Side-chain substitutions in a minibinder for a putative aminoglycoside nucleotidyltransferase

Our target is a putative bacterial aminoglycoside nucleotidyltransferase, with this sequence: MITEKDAIDLIMLAEELEINVFIDGGWGVDALLGEQTREHQDIDLFVEERQAVRFIHALHQQGFKERTETYSTPQHIVFTDADGRTVDLHLFTYTSERKIVFEGAIYPADTFNGEGCIGRKKVSCIPPQVQVAFHTGYVFDENDIKDVLALCYHFHIPIPEEYKPYAK

We start from a three-helix minibinder of 88 residues: GILALAEDLGRLTREKAEQVRRGEITEAEFAAVFREVLEASRQAGEEAERRRGQSSEEELRQVEQFQIMMALVAQAGIKFLKVLRRQR

In silico complex, binder last:
Amino acid sequence: MITEKDAIDLIMLAEELEINVFIDGGWGVDALLGEQTREHQDIDLFVEERQAVRFIHALHQQGFKERTETYSTPQHIVFTDADGRTVDLHLFTYTSERKIVFEGAIYPADTFNGEGCIGRKKVSCIPPQVQVAFHTGYVFDENDIKDVLALCYHFHIPIPEEYKPYAK
Amino acid sequence: GILALAEDLGRLTREKAEQVRRGEITEAEFAAVFREVLEASRQAGEEAERRRGQSSEEELRQVEQFQIMMALVAQAGIKFLKVLRRQR
């Protein structure tokens, strides 16, 4: 489990090192909403490749170690510690046009312009419209349903067709 | 065209995800196909970026649309694999 305190501690660790992190996934959704809506098993953090070695060193100092998963790549590294806390580290680069390159795909320059908070800590994250768009395709599990519907209600975003059966 | 490629790669990814759900292929087999899809996207995106200074405004709009479509394919595939891991 990654608690609110764990998330804040990881963000502050990066901040102390002057490393920019951008929150995706379930913690990113709750940050946009301004409150924790559910338990989270992991936290998804985007970090620029040029800062990755320093951040990975810091994670090691905190007791995190790499764990290989079927979805692990050189740009998606899973870290766990002795307590089972999990960090999904996503490495990205910029194009000359300031677009974001991650896992073979190119994202618009404003993909990381979301602002939210975890507790009282202000954080950078993926904005609500992008989070909802990233959930299109399949309804994958109950957490996706909760996250998408919460964002759509809070930010007045049209509910995607695949999620409409789960709306009230 | 490049938009047709994006549509084809998205369809392939969805078809393979359904095959995993039906037990027709393994999670590892899906992950391998998905990585080939991402590599194809990366190569097409790099070629499009090399041509950006030589491209018409219409070609630039198609490149932008391609990049958005492939970003959605990438996020869906990654999330699917993480869901499968959580169900173990």

Let's look at the site. The binder's second helix lies against target loops carrying Thr70, Glu103 and Gly104, while its first helix reaches the target's Tyr138. The third helix runs past the target's aromatic residues Tyr71, Phe102, Tyr107, Phe134 and Phe140, and meets an acidic cluster made of Asp42, Asp44 and Asp88.

Nothing here comes from the bench: the structures and all effects on binding are computed. Each candidate makes one substitution in the incumbent, the best design so far, and is compared with it.

1. We begin with Leu81→Tyr, in the binder's third helix, where the leucine rests against the target's Tyr71. Predicted affinity falls sharply relative to the incumbent. The variant cannot be placed on the target with confidence, so we have no new contacts to inspect. One possibility is that tyrosine's hydroxyl ends up where it has no room or no partner.

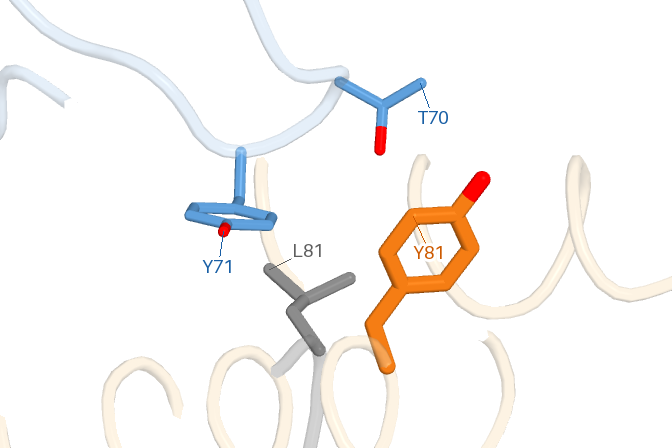
Leu81→Tyr beside target Thr70 and Tyr71, with the old side chain in gray, the new one in orange and the target's residues in blue. Each close-up shows one of several predicted models, with close polar atoms joined by dashes; a bond that most other predictions lack is treated as absent in the text.

2. Next is Met70→Trp, also in the third helix, where the methionine only grazes the target's Ala105. In the prediction, this variant looks like a far worse binder than the incumbent. No reliable binding arrangement emerges. Losing so light a contact hardly explains that, but the broad, rigid indole may not fit where a flexible methionine does.

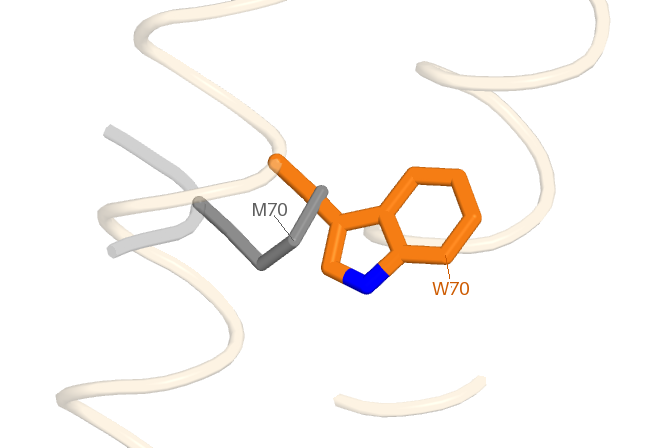
Met70→Trp, with no target residue near enough to be drawn.

3. Near the end of the same helix we have Arg86→Ile, replacing an arginine that brushes the target's Gln41 and Asp141. Against the incumbent, it is expected to lose heavily on binding. Its position on the target becomes uncertain. Positive charge may matter near this acidic surface even without close contact, and a beta-branched isoleucine may also suit the helix less well.

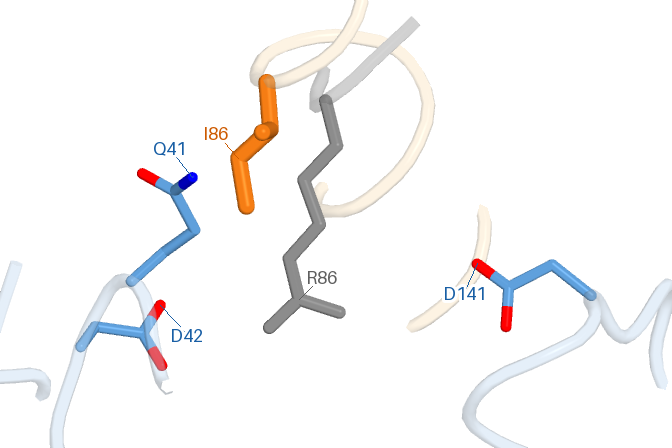
Arg86→Ile with target Gln41, Asp42 and Asp141.

4. We move to the first helix for Arg14→Gln, where the arginine lies against the target's Tyr138. As modeled, the substitution appears to leave binding about the same. Glutamine keeps the contact with the ring, although binder Ser41 loses its hydrogen bond to the backbone of target Gly104. This suggests that the Tyr138 contact does not need a charge. The incumbent keeps its arginine.

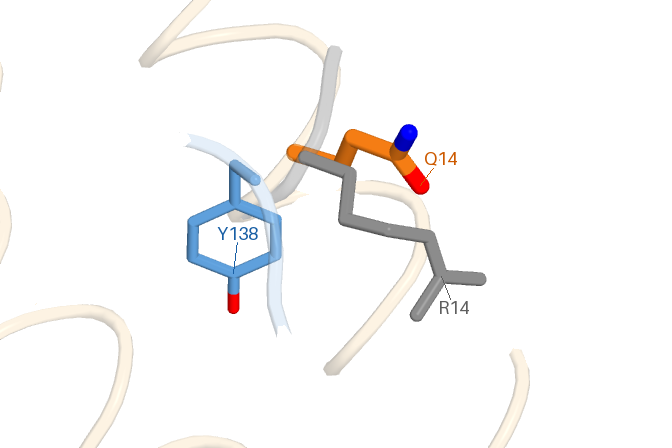
Arg14→Gln beside target Tyr138.

5. Now consider Phe80→Tyr, in the third helix, where the phenylalanine meets the target's Phe140. Computed affinity drops far below the incumbent's, and there is no trustworthy picture of the complex. The only chemical difference is a hydroxyl. Burying that group costs its bonds to water, so a plausible reading is that this spot offers nothing in return, or is simply too tight.

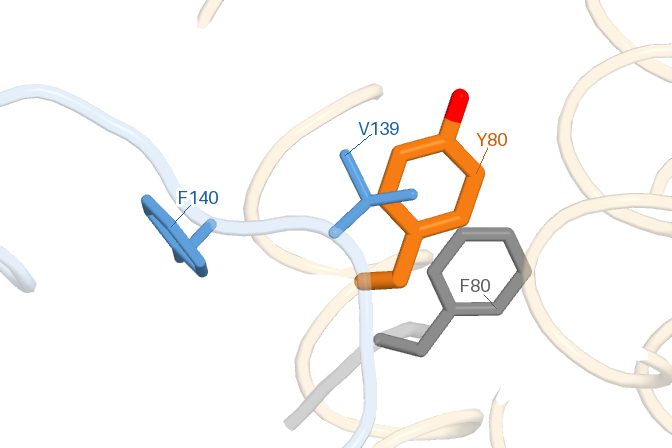
Phe80→Tyr with target Val139 and Phe140.

6. Ile78→Asn changes a third-helix residue that nestles against the target's Phe102 and Glu103. The modeled variant looks like a worse binder than the incumbent. Asparagine only skims Glu103 and no longer engages Phe102, while binder Arg85 stops leaning on target Glu69. The likely cost is the loss of a nonpolar surface against the aromatic ring, which a small amide replaces poorly.

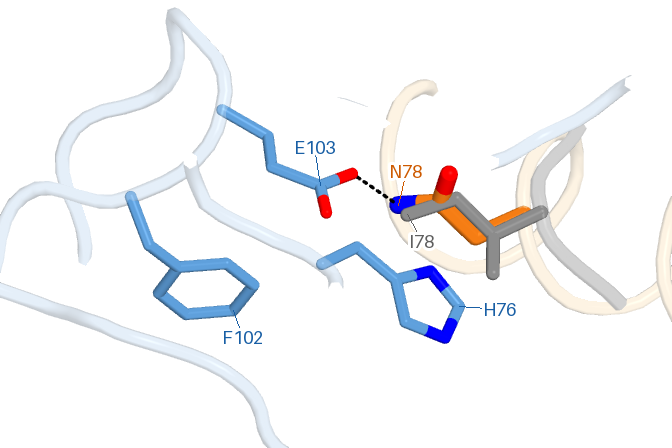
Ile78→Asn with target His76, Phe102 and Glu103.

7. Two turns earlier comes Ala71→Asp, where the binder's alanine touches the target's Tyr107. Against the incumbent, this candidate is predicted to lose on binding. Aspartate contacts both Phe102 and Tyr107 and hydrogen-bonds to the latter, but the binder shifts on the target. Its Gln67 and Ile68 gain contacts, while its Glu27 lets go of target Thr70 and its Ser41 loses the bond to target Gly104. Accommodating a charge among these rings may cost more than the new contacts return.

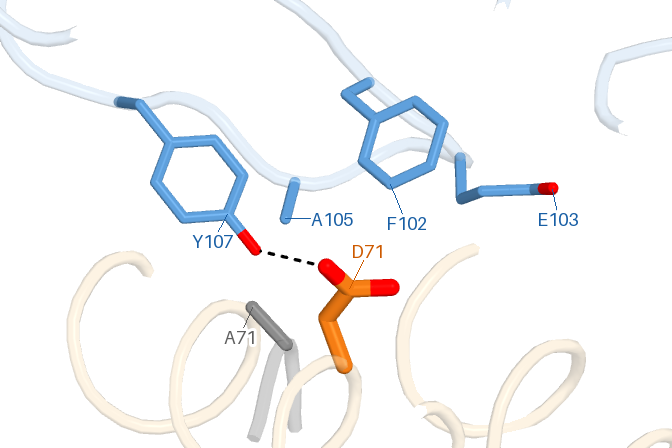
Ala71→Asp, with the old binder laid onto the new pose, beside target Phe102, Glu103, Ala105 and Tyr107.

8. Back in the first helix, Ala17→Gln replaces a residue with no consistent target contact. This substitution appears to enhance modeled binding greatly. Glutamine lies against the target's Tyr138 and hydrogen-bonds to the backbone of Gly137 and Val139. Binder Gln75, Ala76 and Lys79 gain packing contacts too, although Lys79 gives up its hydrogen bond to target His135 and its salt bridge to Asp144, and binder Lys82 leaves target Tyr71. The longer side chain probably secures a loop that alanine cannot reach. This candidate becomes the incumbent, and Gln17 is carried forward.

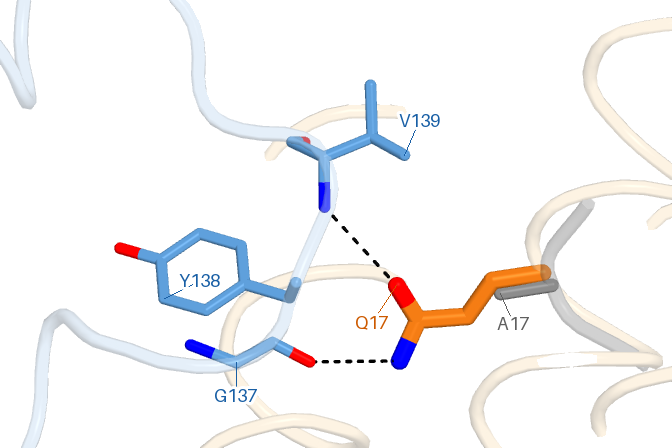
Ala17→Gln with target Gly137, Tyr138 and Val139.

9. Asp8→Glu sits earlier in that helix, where the aspartate makes no lasting contact with the target. Predicted affinity roughly matches the incumbent's. Glutamate finds no steady partner either, and keeping the same charge away from the interface presumably changes little. We stay with Asp8.

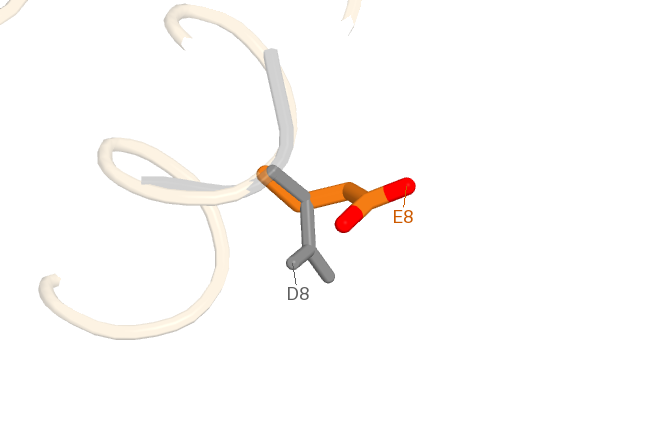
Asp8→Glu, with no target residue close enough to appear.

10. With Gln17→Val we replace the glutamine that touches target Tyr138 and bonds to the backbone on either side of it. By prediction, the variant is a much worse binder than the incumbent. Valine touches target Val139, but its side chain cannot make hydrogen bonds. Contacts also rearrange elsewhere, with binder Ala71 leaving target Tyr107, for example. Taken together, alanine, glutamine and valine suggest that this position needs both reach and a polar tip.

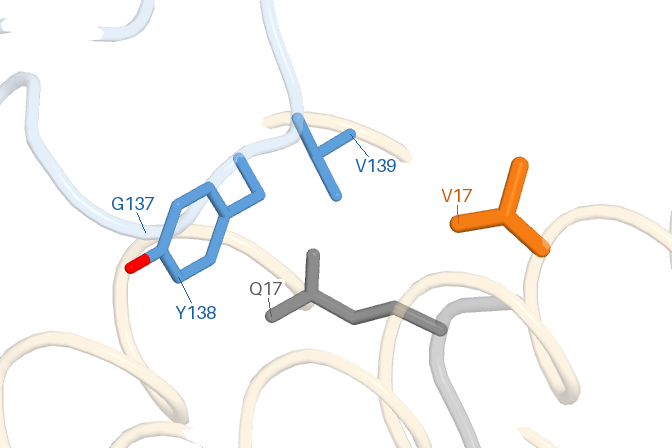
Gln17→Val with target Gly137, Tyr138 and Val139.

11. In the second helix, Ala31→Ser alters a residue that lightly touches the target's Thr70. Against the incumbent, it is expected to lose on binding by a wide margin. Yet serine adds a hydrogen bond to the Thr70 backbone, while binder Lys79 loses its contact with target His135. These changes do not explain so large a drop. Notice that an extra hydrogen bond is no guarantee of a better design.

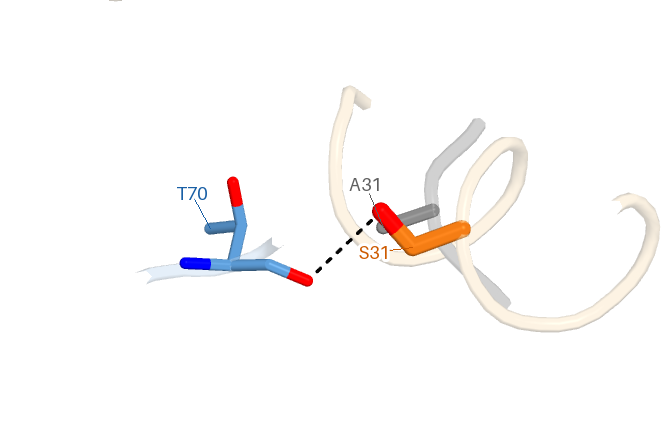
Ala31→Ser beside target Thr70.

12. Gln75→Asn shortens a third-helix side chain that lies against the target's Tyr107 and Phe134 and hydrogen-bonds to Tyr107. When modeled, it appears to impair binding. Asparagine stays against Phe134 and bonds to its backbone, but loses Tyr107. Binder Gln17 and Ser41 also lose their bonds to target Gly137 and Gly104, respectively. Glutamine's extra methylene probably lets it span both aromatic residues.

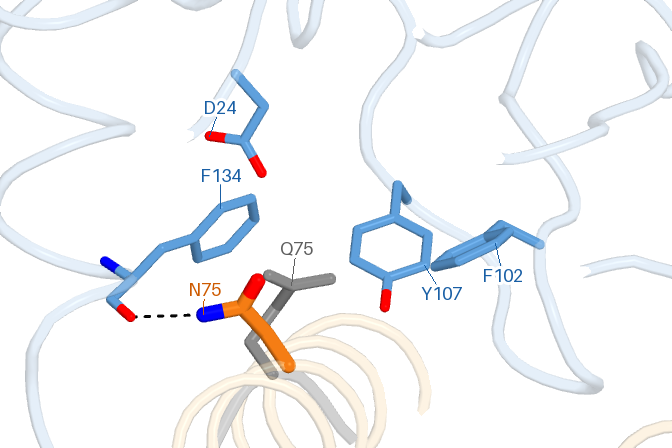
Gln75→Asn with target Asp24, Phe102, Tyr107 and Phe134.

13. Ala28→Leu takes us to the second helix again, where the alanine makes only glancing contact with target Thr70. Computed affinity is about level with the incumbent's. Leucine engages Thr70 no more closely, so its added bulk probably lies outside the interface. Gains elsewhere, including a salt bridge from binder Glu64 to target Lys99, bring no clear advantage, and Ala28 stays.

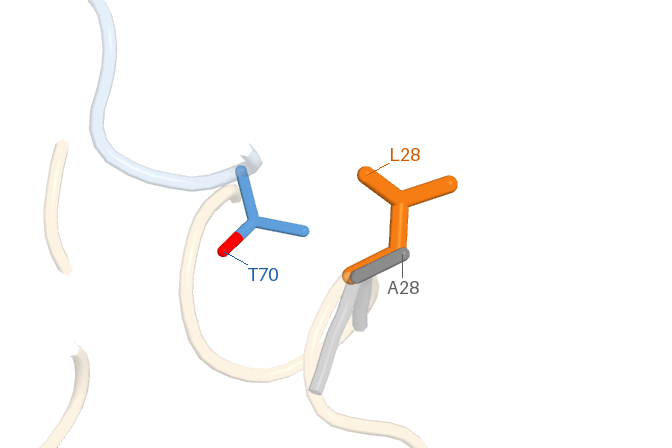
Ala28→Leu beside target Thr70.

14. Now take Lys79→Arg, in the third helix, where the incumbent's lysine lies along the target's Phe134, His135 and Tyr138. The variant looks like a far worse binder in the prediction. Arginine forms a salt bridge with target Asp24 and a hydrogen bond to the Phe134 backbone, keeping Phe134 and Tyr138 but leaving His135. Some packing is gained elsewhere, while binder Gln17, Ser41 and Gln67 lose hydrogen bonds to target Gly137, Gly104 and Lys99, respectively. The larger charged group may find its partners at the expense of the wider fit.

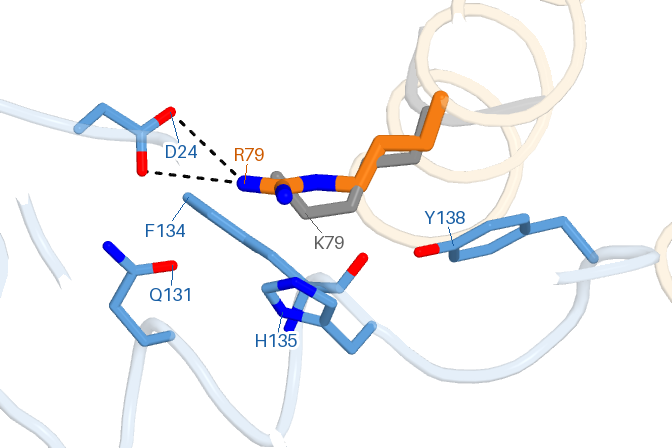
Lys79→Arg with target Asp24, Gln131, Phe134, His135 and Tyr138.

15. Lys79→Thr replaces that same lysine, with its contacts to target Phe134, His135 and Tyr138. Against the incumbent, it is predicted to lose badly on binding. No dependable complex is available to examine. Threonine is short, uncharged and less comfortable in a helix, and alongside the arginine result this suggests that the site suits lysine's long, slender shape, with charge alone being insufficient.

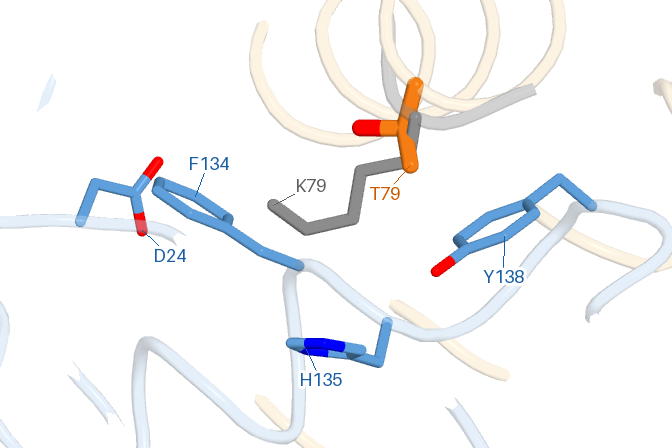
Lys79→Thr with target Asp24, Phe134, His135 and Tyr138.

16. Leu81→Phe changes the third-helix leucine that rests on the target's Tyr71. As modeled, it appears to enhance binding. Phenylalanine keeps the Tyr71 contact, while binder Arg14 and Arg86 gain contacts with target Gly137 and Asn143, respectively. On the other side of the balance, binder Gln17 loses its bond to Gly137, and binder Glu27 comes near the like charge of target Glu69. A nonpolar ring may fit Tyr71 better than leucine does, which points to the hydroxyl as tyrosine's problem here. This candidate becomes the incumbent.

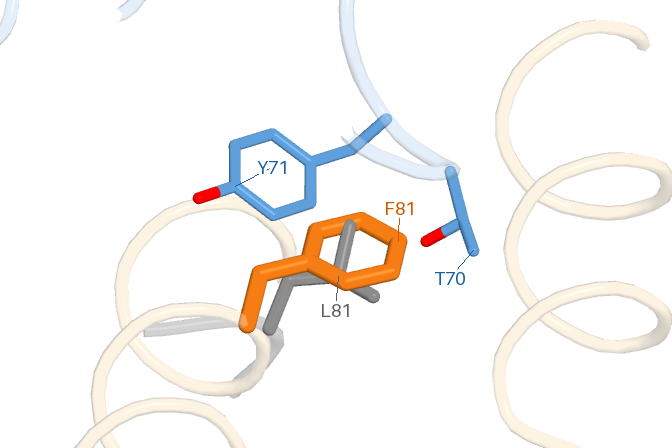
Leu81→Phe beside target Thr70 and Tyr71.

The best design overall carries Ala17→Gln and Leu81→Phe. It has a confidently modeled interface and is predicted to bind far better than the start.

Here is its sequence: GILALAEDLGRLTREKQEQVRRGEITEAEFAAVFREVLEASRQAGEEAERRRGQSSEEELRQVEQFQIMMALVAQAGIKFFKVLRRQR

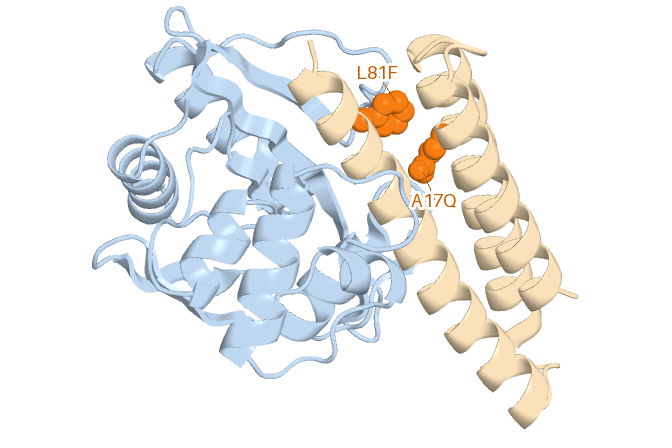
The whole final complex, with the target in pale blue, the binder in pale orange and the substituted side chains, Gln17 and Phe81, as orange spheres.

So what does this target want from a binder? The predictions favor a long, polar side chain at binder position 17, where glutamine lies against target Tyr138 and, in the final design, bonds to the Val139 backbone. Along the third helix they favor a close match to the target's aromatic residues: a small Ala71 against Tyr107, Gln75 spanning Tyr107 and Phe134, a nonpolar Ile78 against Phe102, and a slender Lys79 along Phe134, His135 and Tyr138. Phenylalanine is preferred at binder positions 80 and 81, the first finally resting on target Tyr138 and Val139, the second on target Tyr71.

The favored design also presents positive charge to the target's acids. Binder Lys82 and Arg85 pair with the cluster around target Asp42 and Asp88, and binder Arg86 with target Asp141 and Asp144, although only Arg86 is tested by substitution. Binder positions 8, 14 and 28 tolerate the one alternative tried at each.

As for what to avoid in the binder, the predictions disfavor hydroxyl-bearing replacements at 31, 80 and 81, a bulky tryptophan at 70, an acid at 71, shorter side chains at 17, 75 and 79, a polar amide at 78, and isoleucine in place of Arg86. They also disfavor arginine at 79, a reminder that a new salt bridge or hydrogen bond has to be weighed against what happens across the rest of the interface.